Designing a nanobody against a plasmid stabilization protein

The target is a bacterial plasmid stabilization protein, and the binder is a 118-residue nanobody.

Target sequence: MRLVITEKAEKDLAGLDRRTSQRIRDAFDVMITNVNMVDLKKLKGTRDRWRLRVGDYRVLLQIVGDEATVYALRVKHRKEAYK

Starting nanobody: QVQLVESGGGLVQAGGSLRLSCVVSGSISGLLNMGWYRQAPGKQRELVAAINVYGSTYYVDSVKGRFTISKDNAKKTVYLQMNSLKPEDTADYFCNLVILSDGLQNVWGQGTQVTVSS

Here is the predicted structure of the unmutated complex.
């Protein structure tokens, strides 16, 4: 897949410490070559929204199969992801 | 309906080479990734190499520098070039596609056996 990180997701990542931000970016690199190698779940009640789990963080994704493109929309701590 | 047919497995001496082929039949919508997995007796199936539709590749450390994954879009074929084969590469090798439909769908071939003798 091709990855697009939105401006909001980039700001979310910039608000994390460097080690955490890098761990999430490393998970993105794995995801775009093989989605079977990451902790990915489809969000119920949505057409194309997914959640990537990286440690205590959740990444809200949109996956567009026709373009083989994934958009990283938001990055939130698991305690904040349900808000 | 999408089907995968692997070929190119066999018996080879250590240090030898094999090229696996995986021919994809049918029309595919929502293809995300292609890959090769292997399973040795008594072990879980493990990823060996992956390639996405844009040509980016991934390899497990144990095969880096020895194995090369590639694709030919015109022939609908995925390849695994295996060089410098070792007895520990002995396994059943499976071609895989990951397709986005309602969820993530994995499509598997029937496998092709690779046996590396010392």

The site centres on target residues I32 to M37, a mostly helical stretch, flanked by M1, R2, K42, W50 and the segment from I63 to T69. Numbering runs sequentially along each chain and follows no antibody scheme. All structures and binding effects here are computed, not measured. Each candidate is built on and compared with the reference, the best design so far.

Problem: Candidate 1 carries N52L, G103W and L104V. In the binder, N52 hydrogen bonds to the backbone of target I32, G103 grazes target W50, and L104 packs against target V35 and W50. What happens?

Solution: The trio is predicted to be severely damaging. No reliable complex emerges. A lost hydrogen bond or crowding by tryptophan could be responsible, but the effects cannot be separated.

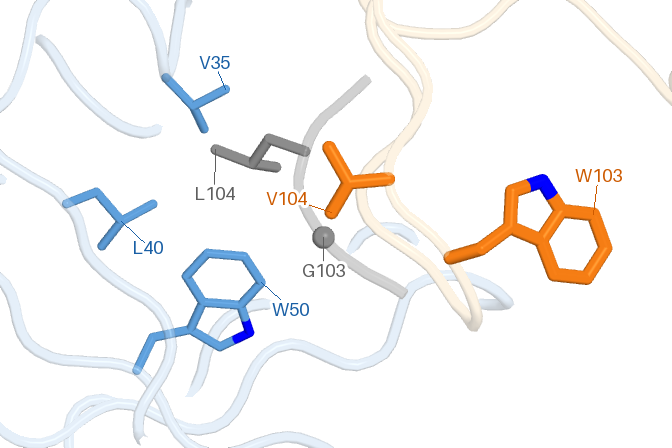
L104V and G103W overlaid on the reference pose near target V35, L40 and W50, with old side chains gray, new ones orange and target residues blue. Here and below, any dashes link polar atoms that lie close in one sampled model; the text follows the consensus of the predictions, so the two can differ.

Problem: Candidate 2 combines S29A, L32G and G103F. Binder S29 and G103 lightly touch target D66 and W50 respectively, while L32 rests on target M1 and A68. How does it fare?

Solution: Severe damage is predicted, with no dependable pose. Glycine removes a hydrophobic side chain from the interface, which may contribute.

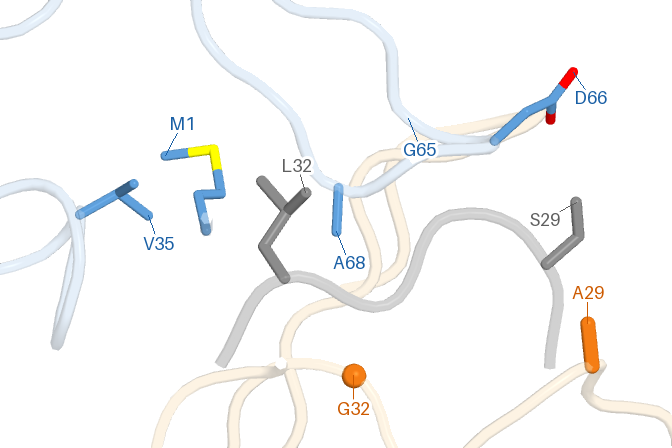
L32G and S29A overlaid on the reference pose near target M1, D66 and A68.

Problem: Candidate 3 alters CDR2 with V53F, T57N and Y58N. V53 skims target A68, T57 skims target T33, and Y58 packs on that same threonine. What follows?

Solution: These mutations are predicted to be highly damaging. The binder's placement becomes uncertain, so no single cause can be identified.

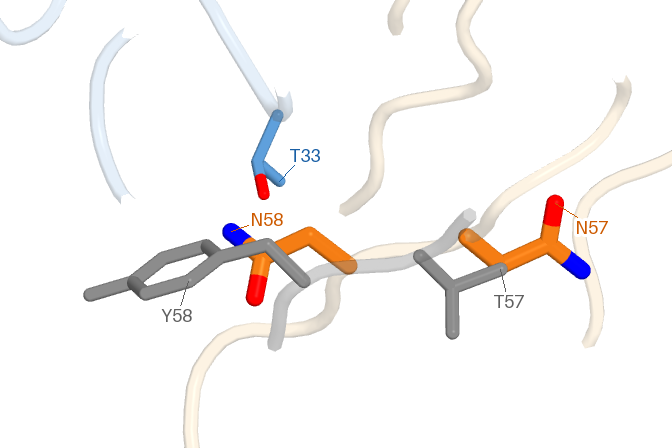
Y58N and T57N beside target T33.

Problem: Candidate 4 pairs A50S with G103Q. Binder A50 lies against target N34, and G103 hardly reaches target W50. What is the effect?

Solution: The pair is predicted to be advantageous and becomes the reference. S50 keeps the packing and hydrogen bonds to target N34 and the T33 backbone, while Q103 only brushes target K42 and W50. Binder Y58 gains contact with target M37, though D102 loses its salt bridge to K42. A small hydroxyl meeting polar partners is the likeliest benefit, but neither mutation is tested alone.

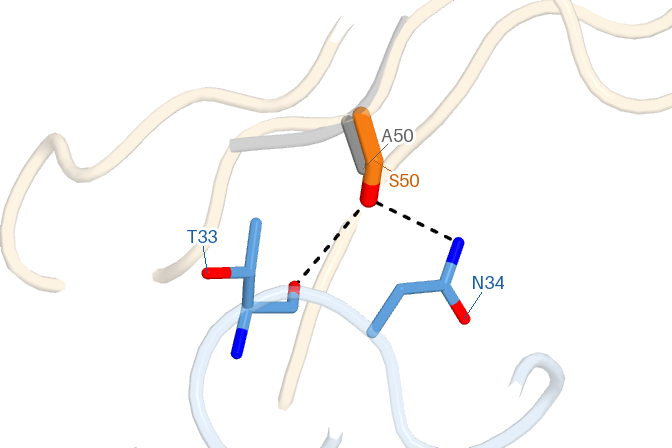
A50S beside target T33 and N34.

Problem: Candidate 5 introduces I51F and Y58R. I51 is marginally in touch with target T33, and Y58 packs against target T33 and M37. How does it compare?

Solution: The prediction is severely damaging, and the model finds no trustworthy pose. Charge may suit this partly nonpolar patch poorly, or phenylalanine may disturb the nanobody's fold.

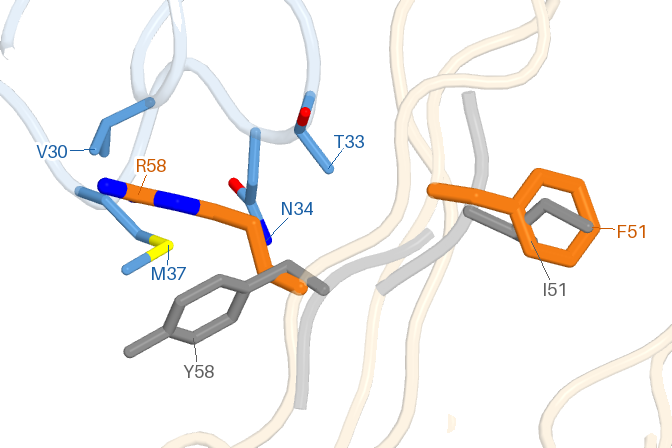
Y58R and I51F overlaid on the reference pose near target V30, T33, N34 and M37.

Problem: Candidate 6 has only N96D, at a CDR3 position that grazes target N36. Does it matter?

Solution: This single mutation is predicted to be very damaging. D96 still grazes N36 and binder N33 gains packing on target T33, so contacts do not explain the result. A negative charge may be costly in this sheltered spot.

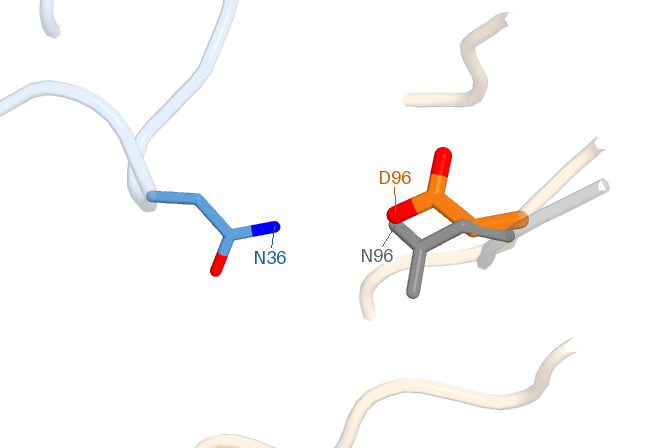
N96D beside target N36.

Problem: Candidate 7 carries G30N, D102N and L104I. G30 skims target G65, D102 has a backbone hydrogen bond with target K42, and L104 packs on target V35 and W50. What results?

Solution: The set is predicted to be tolerated, without a gain, so the reference stays. N102 and I104 preserve the old contacts. N30 packs on G65 and bonds to the backbone of target D66, perhaps offset by binder L32 leaving target A68.

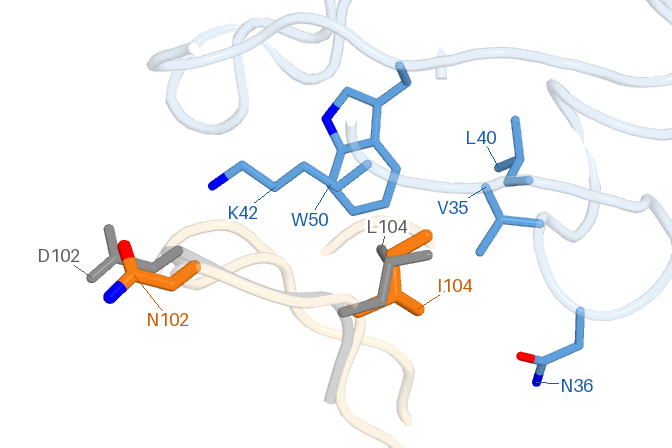
L104I and D102N with target V35, K42 and W50.

Problem: Candidate 8 brings T57R, N96S and L104P. T57 and N96 lightly touch target T33 and N36 respectively, and L104 sits against target V35 and W50. What is expected?

Solution: Heavy damage is predicted, leaving no credible pose. Proline could distort CDR3, although position 96 has also proved sensitive.

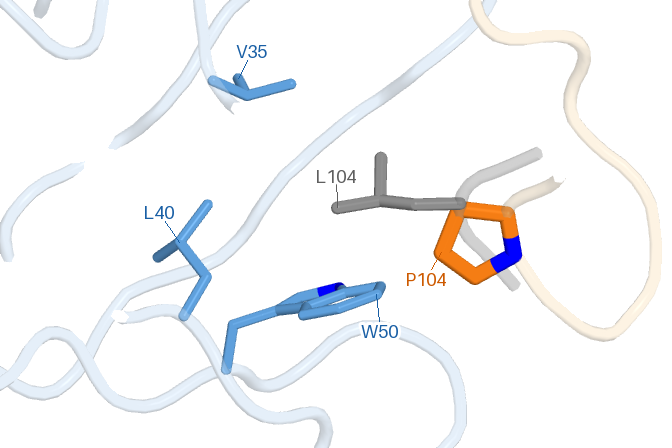
L104P overlaid on the reference pose near target V35, L40 and W50.

Problem: Candidate 9 makes Y58M alone, replacing the ring that packs on target T33 and M37. How does it do?

Solution: Methionine is predicted to be advantageous, giving a new reference. M58 keeps only the T33 contact. Binder N33 gains packing on target T33 and binder Y37 a hydrogen bond to target N34, while S50 loses its bond to the T33 backbone. A flexible nonpolar chain may let its neighbours settle better.

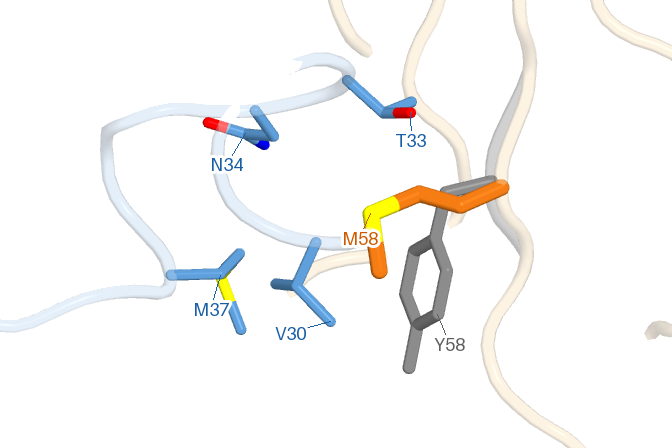
Y58M with target V30, T33, N34 and M37.

Problem: Candidate 10 joins N33M and T57A. Binder N33 packs on target T33 and N34 and hydrogen bonds to N34 and the V35 backbone, while T57 grazes target T33. What happens?

Solution: Together they are predicted to be strongly damaging. M33 packs on target M1, T33, N34 and V35 but forms neither hydrogen bond, and binder L32 and N52 each lose packing. A57 still grazes T33, so the missing polar bonds are the more probable cause.

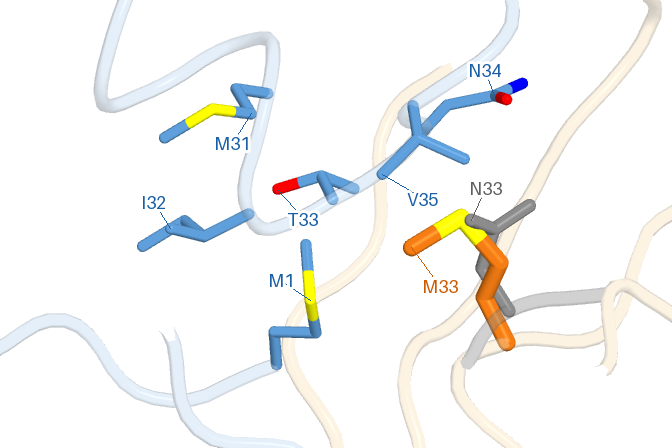
N33M with target M1, T33, N34 and V35.

Problem: Candidate 11 contains S56T, L100M and D102S. S56 brushes target T33, L100 packs on target W50, I63 and G65, and D102 has its backbone bond with target K42. What is the verdict?

Solution: The combination is predicted to be damaging, though not drastically. All three positions keep their contacts, while binder Y54 loses target A68. That offers only a partial explanation.

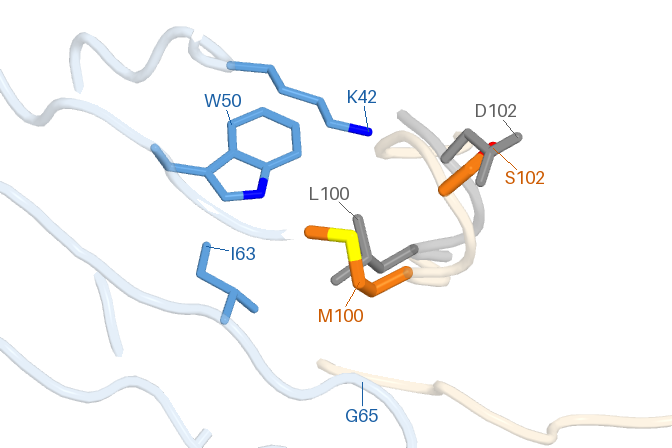
L100M and D102S with target K42, W50, I63 and G65.

Problem: Candidate 12 has L104I by itself, where leucine meets target V35 and W50. What does the isomer do?

Solution: It is predicted to be tolerated, and the reference stands. Isoleucine covers the same residues, suggesting that either shape fits. Binder D102 regains its salt bridge to target K42 without evident benefit.

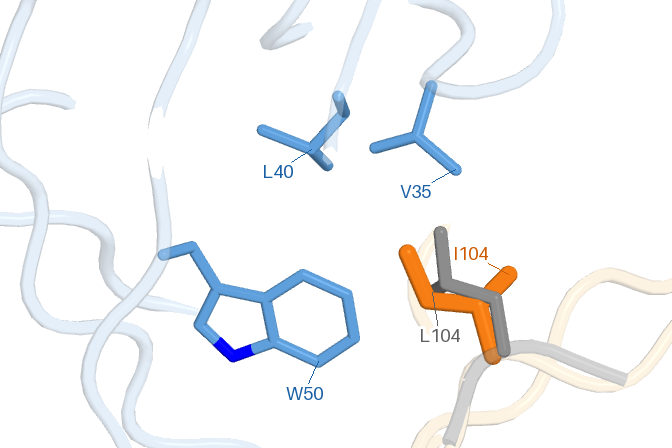
L104I with target V35, L40 and W50.

Problem: Candidate 13 makes V98T, in a CDR3 residue that packs on target V35. What comes of it?

Solution: Threonine is predicted to be neutral and is not adopted. It keeps the packing and hydrogen bonds to target N36, but binder Y37 loses its own bond to N36 and binder N33 its packing on target T33. Gains and losses may cancel.

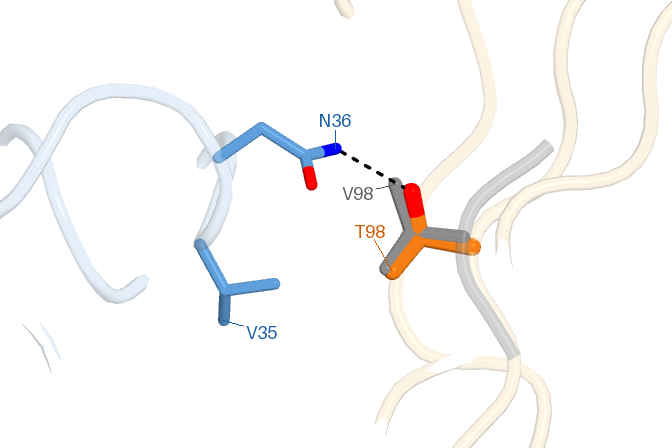
V98T beside target V35 and N36.

Problem: Candidate 14 carries L31P, Y54M and N106S. L31 grazes target A68, Y54 packs on target M1, R2 and A68 and bonds to the E67 backbone, and N106 bonds to target N36. How does it fare?

Solution: These changes are predicted to be severely damaging. No convincing pose remains. Two hydrogen-bonding side chains are replaced and proline constrains CDR1, any of which could matter.

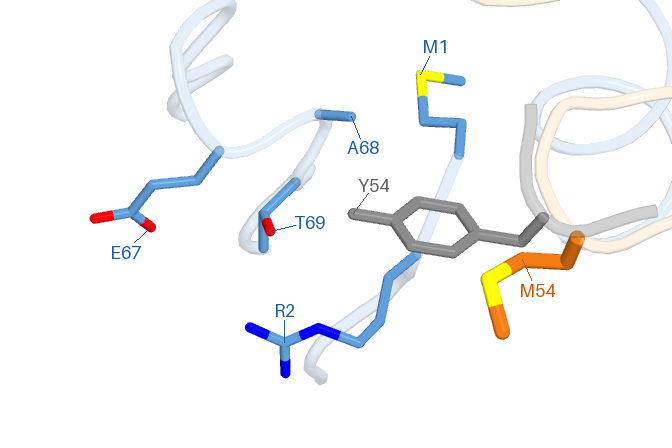
Y54M with target M1, R2, E67 and A68.

Problem: Candidate 15 combines N52G, V98T and L104I. N52 bonds to the backbone of target I32 and packs on target T33, V98 contacts target V35, and L104 contacts V35 and W50. What is the outcome?

Solution: The combination is predicted to be advantageous and becomes the reference. G52 hardly touches the target, but binder V53 now packs on target A68 and S56 bonds to target T33. T98 trades V35 packing for a bond to target N36, and I104 keeps its contacts. Binder L32 loses A68, and Y37 its bond to N36. Since V98T and L104I are each neutral alone, glycine may help by letting CDR2 settle closer, though it is never isolated.

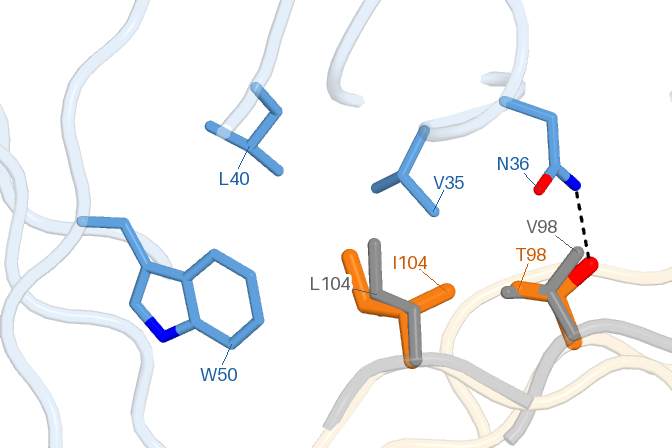
L104I and V98T with target V35, N36, L40 and W50.

Problem: Candidate 16 alters CDR1 with G30P and L32F. G30 skims target G65, and L32 packs on target M1 and V35. What follows?

Solution: The prediction is highly damaging. P30 packs on G65 and F32 additionally reaches target I63, but binder Y37 loses target M37 and V53 loses target A68. A stiffer, bulkier loop may shift the whole binder.

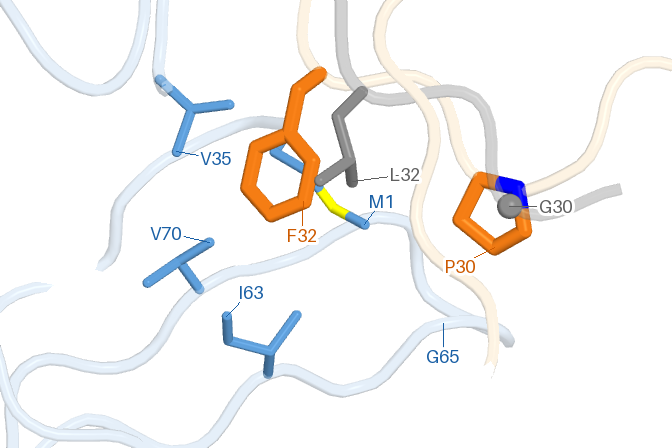
L32F and G30P with target M1, V35, I63 and G65.

Candidate 15 is the best design, carrying A50S, N52G, Y58M, V98T, G103Q and L104I. Its predicted binding is far better than the starting nanobody's, and its interface is modelled with confidence.

Final sequence: QVQLVESGGGLVQAGGSLRLSCVVSGSISGLLNMGWYRQAPGKQRELVASIGVYGSTMYVDSVKGRFTISKDNAKKTVYLQMNSLKPEDTADYFCNLTILSDQIQNVWGQGTQVTVSS

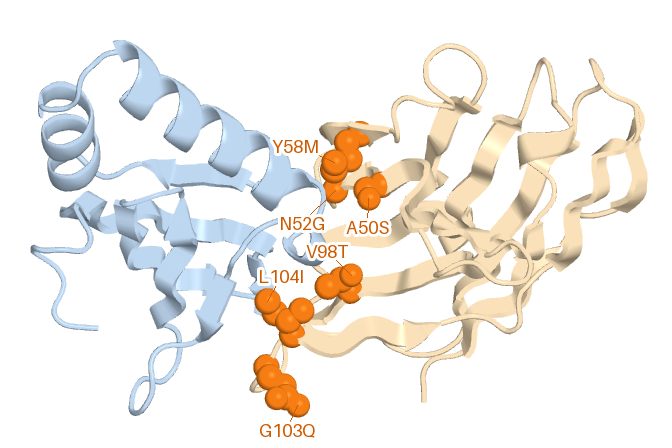
The final complex, with the target pale blue, the binder pale orange and side chains that differ from the start as orange spheres.

The predictions favor polar partners along target T33 to N36, supplied by binder N33, Y37, S50, S56, T98 and N106. Around them they favor aliphatic packing: binder L32 on target M1 and V35, L47 on M37, M58 on V30 and T33, L100 on W50 and I63, and leucine or isoleucine at 104 on V35 and W50. Binder Y54 covers target M1, R2 and A68, and glycine at 52 may give CDR2 room. A salt bridge to target K42 appears dispensable.

The clearest thing to avoid is aspartate at binder position 96. On weaker evidence from combined mutations, the predictions also disfavor replacing binder N33 or Y54, glycine or phenylalanine at 32, asparagine or arginine at 58, aromatic rings at 103, and new prolines in the binding loops.